# Shaping a minibinder against a salmonid inhibitor of apoptosis protein-like target

The starting design is a 90-residue helical minibinder with no dependable predicted placement on its target. That target is inhibitor of apoptosis protein-like isoform X2 from Salmoninae, and the sequence used may be just one domain of it. Every structure and binding outcome here comes from computation, and none has been measured.

Target sequence: MPAHLDYVAMRESELLNGERGNIVKGLNEANIKLLVDILFNQKVINQFEKEAIMETHGRADKARALVDMTYAKGERVSELMITLLKDVDPVLFNGIFLKADSMDGSPVFNMR

Starting binder sequence: MDIEEVREVADELEKFIEENKNKNNPRVKYLQEKMISTLRLIKSGKLSDEDIEWKLLLLDILAKRLKKYSGLPYDKIYAMRFARILKRSQ

A model of the two together, with the target as the first chain:
């Protein structure tokens, strides 16, 4: 019975794929390039995969290719993608995944 | 994989993060918190060797990002010990 940690690992891909549309709408081209560069430099994607994303015409189609590529690589890459999204674009991340922080959905409580 | 060495490196990295907690830079704070939660999960004893190897890769990526934002040698403290552990598991 593989009941130990598998269900926890699978949640990240469900989050990534479930919010695909919102991620695609919100990612700007500079952050797409930054994410692709990080993934390539860390050998998560290869040169052909990097080119497939970056040669795609249009920001939204690039974002779609990036999300689909990282989702297709499984739970671990999906976790990395979500983590990097908050790192490179915390405003977009908080707007999509806001309920992860219980404080008040704002980074500064005095700005409520 | 040598689980005791992994726990030792995780303890050392967690202590380094605690000694250098940054309350004023939200990006550094986030990355530090993500690293601490990941280190605690590694130390929990609940992960398979394969999951631990992946978490070590995640930590390496986060350490490089933290070095970039903080100027502190997160990558050197972690990457040298981490790379040695992974080489022996191949």
């Amino acid at each position: 019975m593989p009941a130990h940690l598998d269900y926890v690992a699978m949640r990240e891909s469900e989050l990534l794929n479930g919010e695909r549309g919102n991620i695609v709408k919100g990612l700007n081209e500079a952050n797409i390039k930054l994410l692709v560069d990080i993934l390539f430099n860390q050998k998560v994607i290869n040169q052909f995969e990097k080119e497939a994303i970056m040669e795609t015409h249009g920001r939204a189609d690039k974002a779609r290719a990036l999300v689909d590529m990282t989702y297709a690589k499984g739970e671990r890459v999906s976790e990395l993608m979500i983590t990097l999204l908050k790192d490179v674009d915390p405003v977009l991340f908080n707007g999509i995944f806001l309920k992860a922080d219980s404080m008040d959905g704002s980074p500064v409580f005095n700005m409520r | 994989m040598d689980i005791e060495e992994v726990r030792e490196v995780a303890d050392e990295l967690e202590k380094f993060i605690e000694e250098n907690k940054n309350k004023n830079n939200p990006r550094v704070k986030y990355l530090q918190e993500k690293m601490i939660s990941t280190l605690r999960l590694i130390k929990s004893g609940k992960l398979s060797d394969e999951d631990i190897e992946w978490k070590l890769l995640l930590l390496d990526i986060l350490a490089k990002r933290l070095k970039k934002y903080s100027g502190l040698p997160y990558d050197k403290i972690y990457a040298m010990r981490f790379a040695r552990i992974l080489k022996r598991s191949q």

Each trial makes one mutation in the binder and compares the result with the current lead, the best design up to that point.

## Helix 3 and its neighbours

Does changing Tyr69 to Arg weaken predicted binding? No, it strengthens it greatly. The binder now takes up a defined position, with Arg69 on its helix 3 forming a salt bridge to the target's Asp87 and a hydrogen bond to that residue's backbone. Arginine combines positive charge with several hydrogen-bond donors, so it probably supplies an anchor that tyrosine cannot. This variant becomes the current lead.

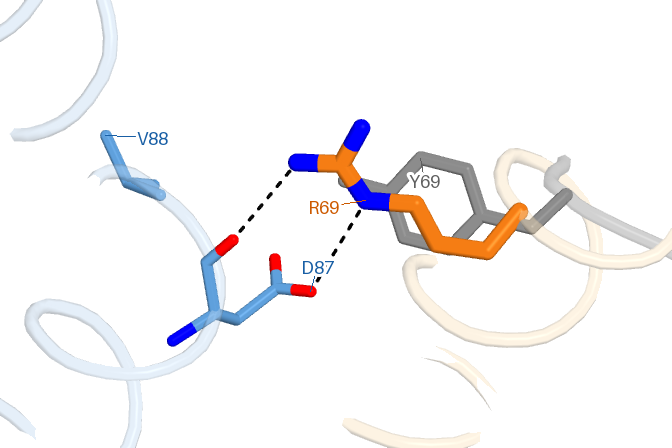
Tyr69 to Arg, with the old side chain in gray, the new one in orange, and target residues Asp87 and Val88 in blue. Each close-up shows one of several predicted models, with close polar atoms joined by dashes; the description keeps to bonds found in a majority of the models.

Will Leu58 to Arg let the binder engage the target more strongly? No, modelled binding is much weaker. Leu58 only grazes the target's Glu79 and Leu80, and with arginine there the binder has no reliable placement. A nearby glutamate might seem to invite a positive charge, but the long side chain may simply not fit.

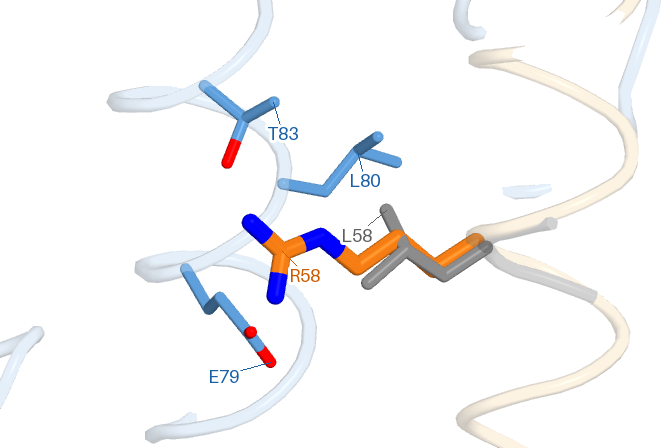
Leu58 to Arg, overlaid on the earlier design's pose beside target Glu79, Leu80 and Thr83.

Is Trp54 to Asp a gain, a loss or neutral for predicted binding? It is a large loss. The tryptophan rests against the target's Arg76, Val77 and Leu80, whereas the aspartate variant finds no clear docking position. Any attraction to Arg76 apparently cannot replace the broad nonpolar surface of the ring.

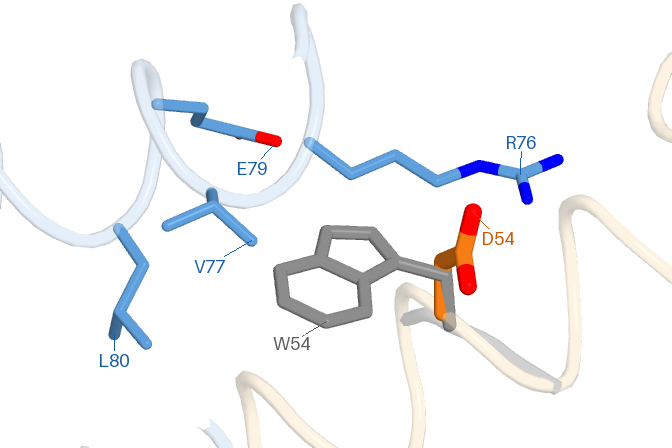
Trp54 to Asp, superimposed on the earlier pose with target Arg76, Val77, Glu79 and Leu80.

What is the expected effect of Leu31 to Val? It is expected to diminish binding sharply. Leu31, on the binder's helix 2, lies against the target's Asp87, and with valine the arrangement of the complex becomes uncertain. Valine is shorter and less favorable in a helix, so lost reach or a less stable helix could be responsible.

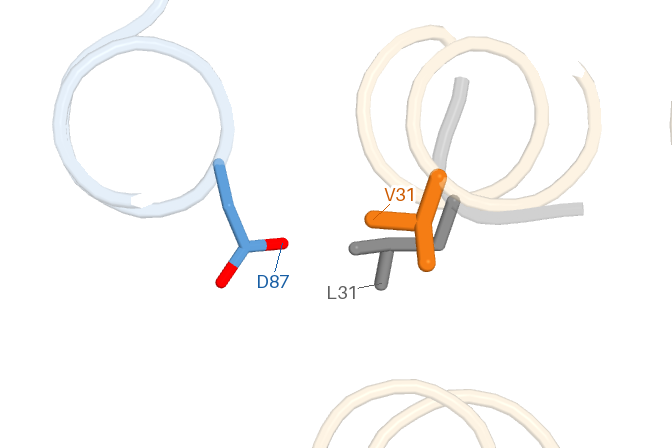
Leu31 to Val, shown with target Asp87.

Is the Arg69 to Phe variant predicted to bind less well than the current lead? Yes, far less well. Phenylalanine only brushes the target's Asp87, giving up both the salt bridge and the backbone hydrogen bond, and the binder's Arg27 loses its contact with target Pro90. Both aromatic residues seen at position 69 fare poorly beside arginine, which suggests that its charged, hydrogen-bonding tip matters more than its bulk.

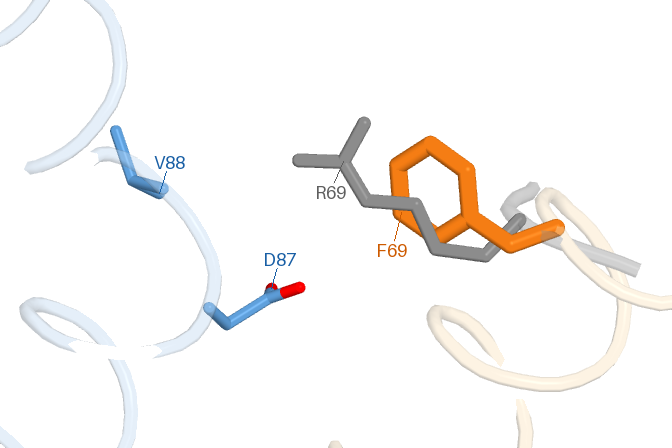
Arg69 to Phe, next to target Asp87 and Val88.

Does Asp60 to Glu tighten the modelled interaction? No, it loosens it considerably. Asp60 makes only glancing contact with the target's Gln42, yet lengthening it by one carbon, with no change in charge, leaves the binder without a settled position. So light a contact does not explain so large an effect.

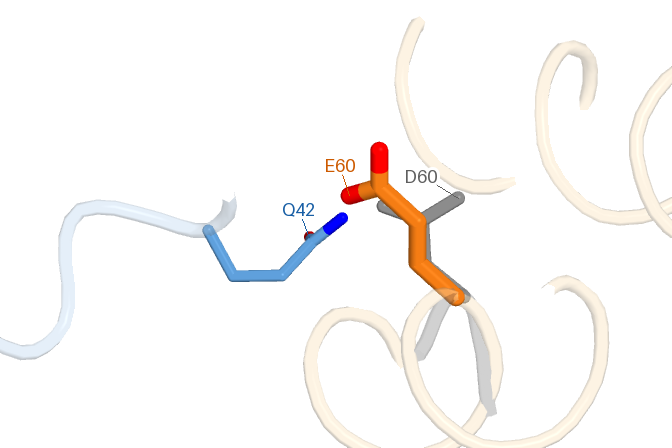
Asp60 to Glu, placed on the earlier pose near target Gln42.

Does Asp51 to Gln count as a gain, a loss or neither? It counts as a large predicted loss. Asp51 forms a salt bridge with the target's Arg76, and the glutamine variant cannot be placed with confidence. Glutamine can hydrogen-bond but is neutral, so the charge pairing probably helps secure this end of helix 3.

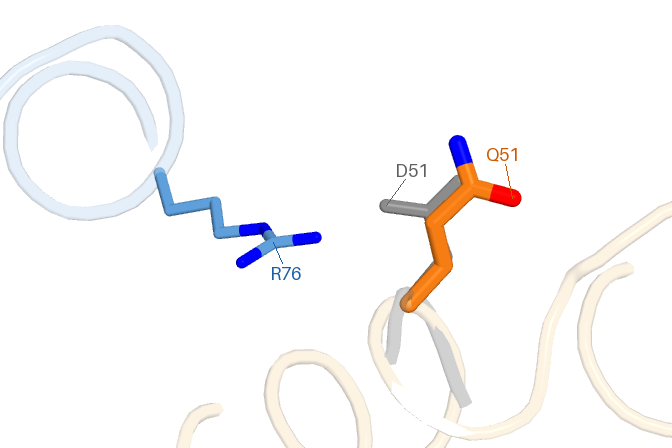
Asp51 to Gln, overlaid on the earlier pose with target Arg76.

How is Ile61 to Asp expected to affect binding? It should weaken it greatly. Ile61 nestles against the target's Gln42 and Leu80, and with aspartate no convincing complex emerges. The likely cost is twofold: hydrophobic contact disappears, and a charge that prefers water would have to sit beside a leucine.

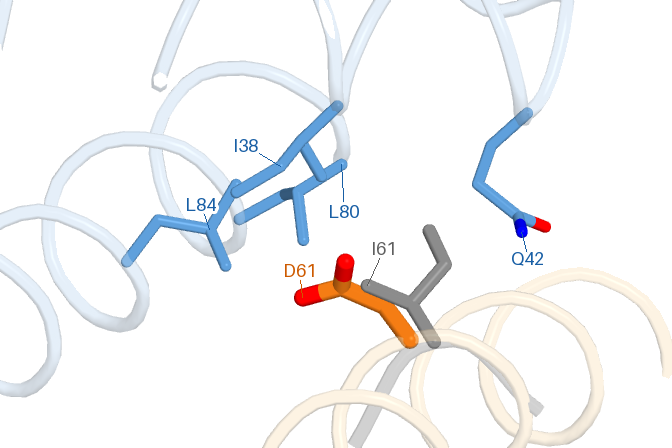
Ile61 to Asp, set on the earlier pose among target Ile38, Gln42, Leu80 and Leu84.

Does Trp54 to Glu make for a poorer binder in the prediction? Yes, a much poorer one. The ring that covers the target's Arg76, Val77 and Leu80 is gone, and the docking is again unresolved. Glutamate reaches farther than aspartate but fails as well, supporting the inference that this patch needs nonpolar surface more than another acid.

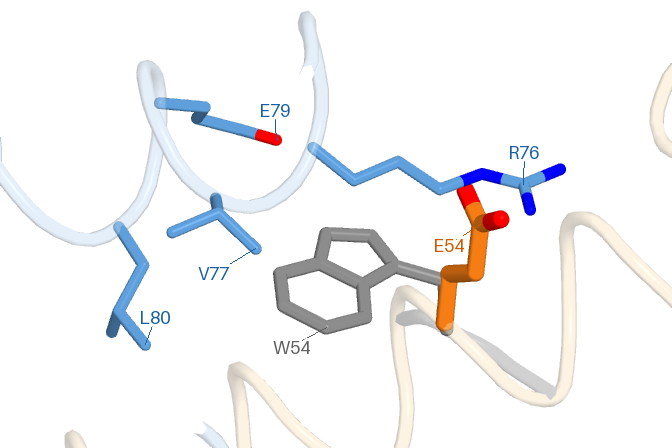
Trp54 to Glu, superimposed on the earlier pose with target Arg76, Val77, Glu79 and Leu80.

Will Asp60 to Ser give a stronger hold on the target? No, the computed hold is far weaker. Aspartate skims the target's Gln42, while the serine variant has no trustworthy placement. Since a longer acid and a small neutral residue both fail, length and charge may each matter, although the contacts do not show why.

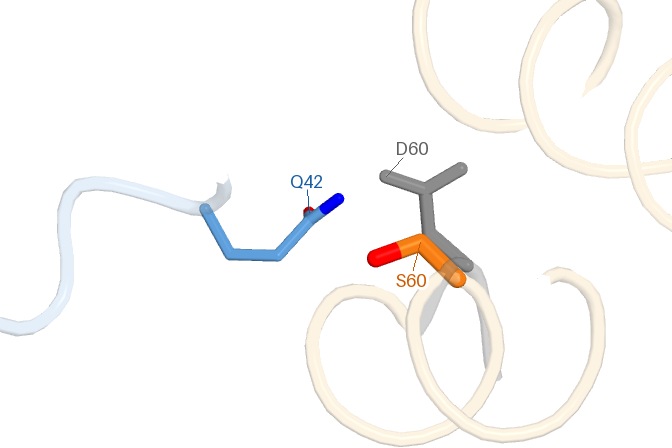
Asp60 to Ser, placed on the earlier pose beside target Gln42.

## Along helix 2

Is Tyr30 to Phe a gain, a loss or neutral? It is a gain in predicted binding. Tyr30 lies against the target's Thr83 and Lys86; phenylalanine keeps both contacts and also meets Asp87, though the binder's Arg27 loses its hydrogen bond to the Asp87 backbone. Removing the hydroxyl may let the ring settle more snugly against the target helix. Phe30 joins Arg69 in the current lead.

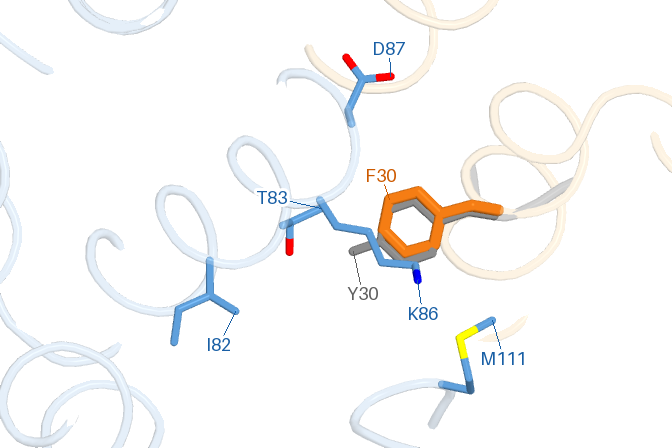
Tyr30 to Phe, with target Ile82, Thr83, Lys86, Asp87 and Met111.

What should Glu33 to Tyr do to binding? It is expected to have essentially no effect. Glu33 grazes Met111 near the target's C-terminus, whereas tyrosine leans on neighbouring Asn110, and the binder's Arg27 regains its hydrogen bond to the backbone of target Asp87. These added contacts bring no clear benefit, so the mutation is not kept.

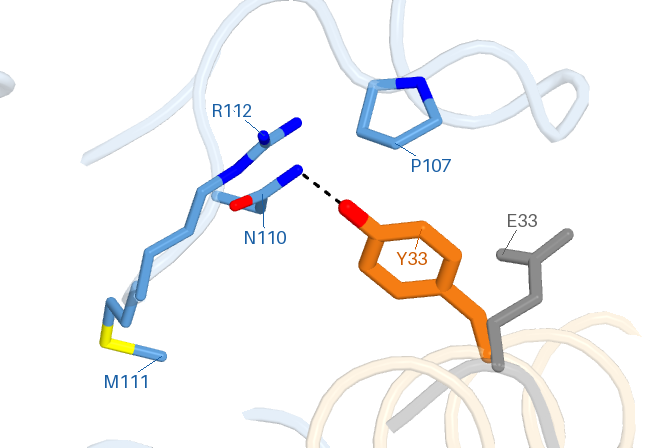
Glu33 to Tyr, near target Pro107, Asn110, Met111 and Arg112.

## Across the face of helices 2 and 3

Does the Leu58 to His variant bind less well in the model? Yes, much less well. Where leucine hardly meets the target, histidine presses against its Arg76, Glu79 and Leu80 and hydrogen-bonds to the Arg76 backbone. However, the binder's Trp54 loses contact with target Leu80. Taken with the arginine result, this suggests that a bulky polar residue here disturbs more valuable packing nearby.

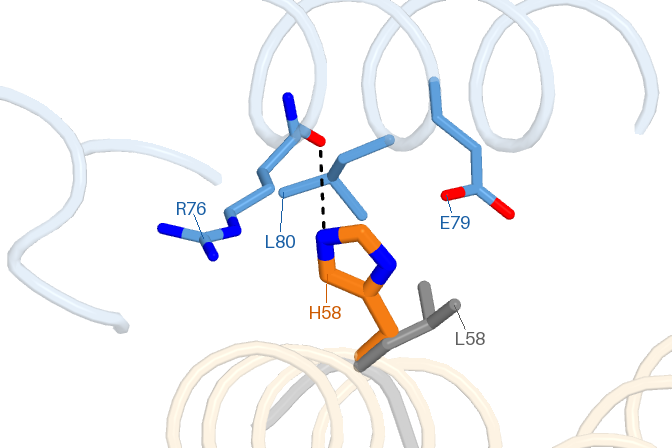
Leu58 to His, beside target Arg76, Glu79 and Leu80.

Can Arg65 to Leu make the binder engage more strongly? No, predicted binding falls steeply. Arg65 lies against the target's Ile38 and forms a salt bridge with Asp87, but leucine only just reaches Leu84 and Asp87. The binder's Lys34 also shifts its packing from target Thr83 to Glu79. Losing arginine's charge and reach is the likeliest cause.

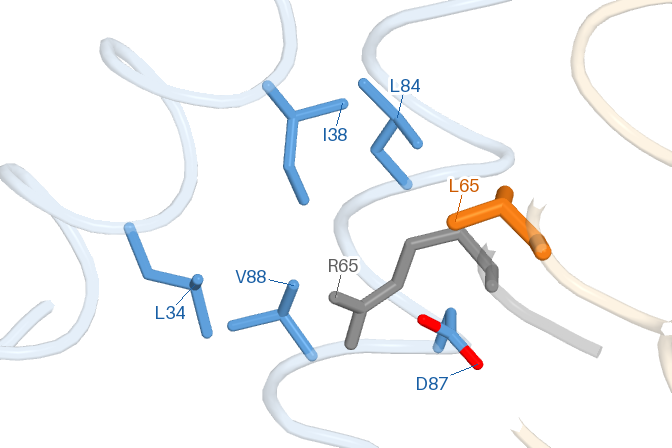
Arg65 to Leu, among target Leu34, Ile38, Leu84, Asp87 and Val88.

Does Met35 to Ser bring a gain, a loss or no change? It brings a predicted gain. Neither side chain at this helix 2 position touches the target consistently, but the binder's Arg27 recovers its hydrogen bond to the backbone of target Asp87. The smaller residue may adjust how helix 2 sits. The same bond returns with Glu33 to Tyr without benefit, so it may not be the whole explanation. Ser35 is carried into the current lead.

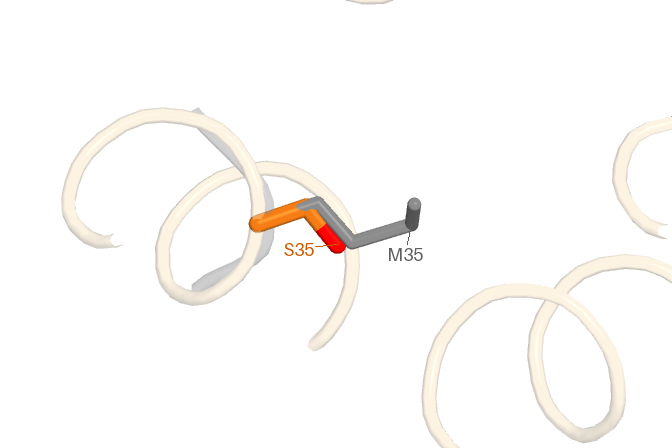
Met35 to Ser, with no target residue near enough to be drawn.

What effect is expected from Arg27 to Asn? Binding is expected to drop sharply. Arg27, on helix 2, hydrogen-bonds to the backbone of target Asp87 and rests on Pro90, and with asparagine the binder's position becomes doubtful. Asparagine can also donate hydrogen bonds, but is probably too short to make both contacts.

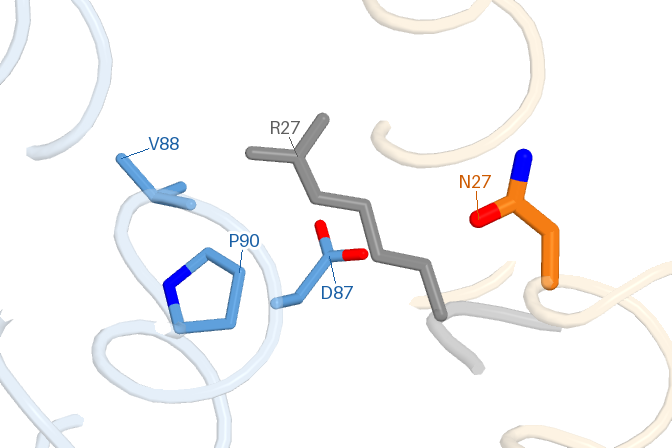
Arg27 to Asn, overlaid on the earlier pose with target Asp87, Val88 and Pro90.

Is the Ile61 to Val variant predicted to bind less well than the current lead? No, about as well. Valine preserves isoleucine's contacts with the target's Gln42 and Leu80. Set against the aspartate result, this suggests that nonpolar character matters more here than one extra carbon. The current lead keeps Ile61.

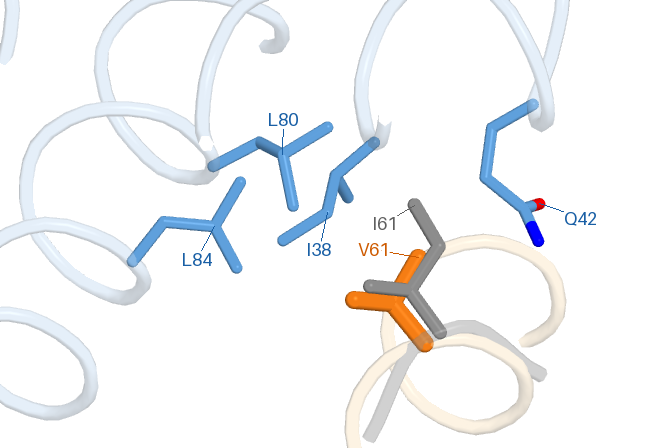
Ile61 to Val, with target Ile38, Gln42, Leu80 and Leu84.

## The whole interface

The best design overall carries Tyr69 to Arg, Tyr30 to Phe and Met35 to Ser. It is predicted to bind far better than the starting design, and its interface is modelled with confidence.

Final binder sequence: MDIEEVREVADELEKFIEENKNKNNPRVKFLQEKSISTLRLIKSGKLSDEDIEWKLLLLDILAKRLKKRSGLPYDKIYAMRFARILKRSQ

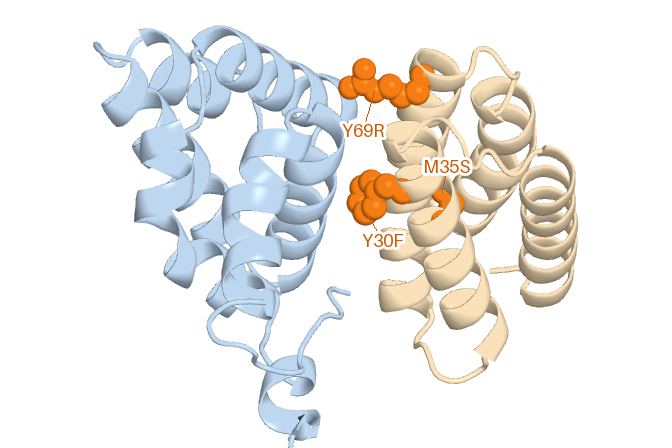
The final complex, with the target in pale blue, the binder in pale orange and the side chains that differ from the start as orange spheres.

The predictions favor a nonpolar centre flanked by charged anchors. At one end, the target's Asp87 gathers the binder's arginines: Arg65 and Arg69 pair with its charge, while Arg27 and Arg69 hydrogen-bond to its backbone. Alongside, the binder's Leu31 rests on that same aspartate, and Phe30 covers target Thr83 and Lys86. At the other end, the binder's Glu50 and Asp51 pair with target Arg76, and its Lys34 and Lys55 with target Glu79, although of these only Asp51 is tested by mutation.

In the centre, around the target's Leu80, the favored binder residues are a large aromatic tryptophan at 54, leucine at 58, and isoleucine or valine at 61. Aspartate is preferred at 60, where it hydrogen-bonds to target Gln42 in the final model, and serine does better than methionine at 35, away from direct contact.

The predictions argue against acids at binder positions 54 and 61, bulky polar residues at 58, neutralizing Asp51, or replacing the arginines around target Asp87. Even conservative changes at binder positions 31 and 60 are costly in the models, and extra contacts alone do not guarantee better predicted binding.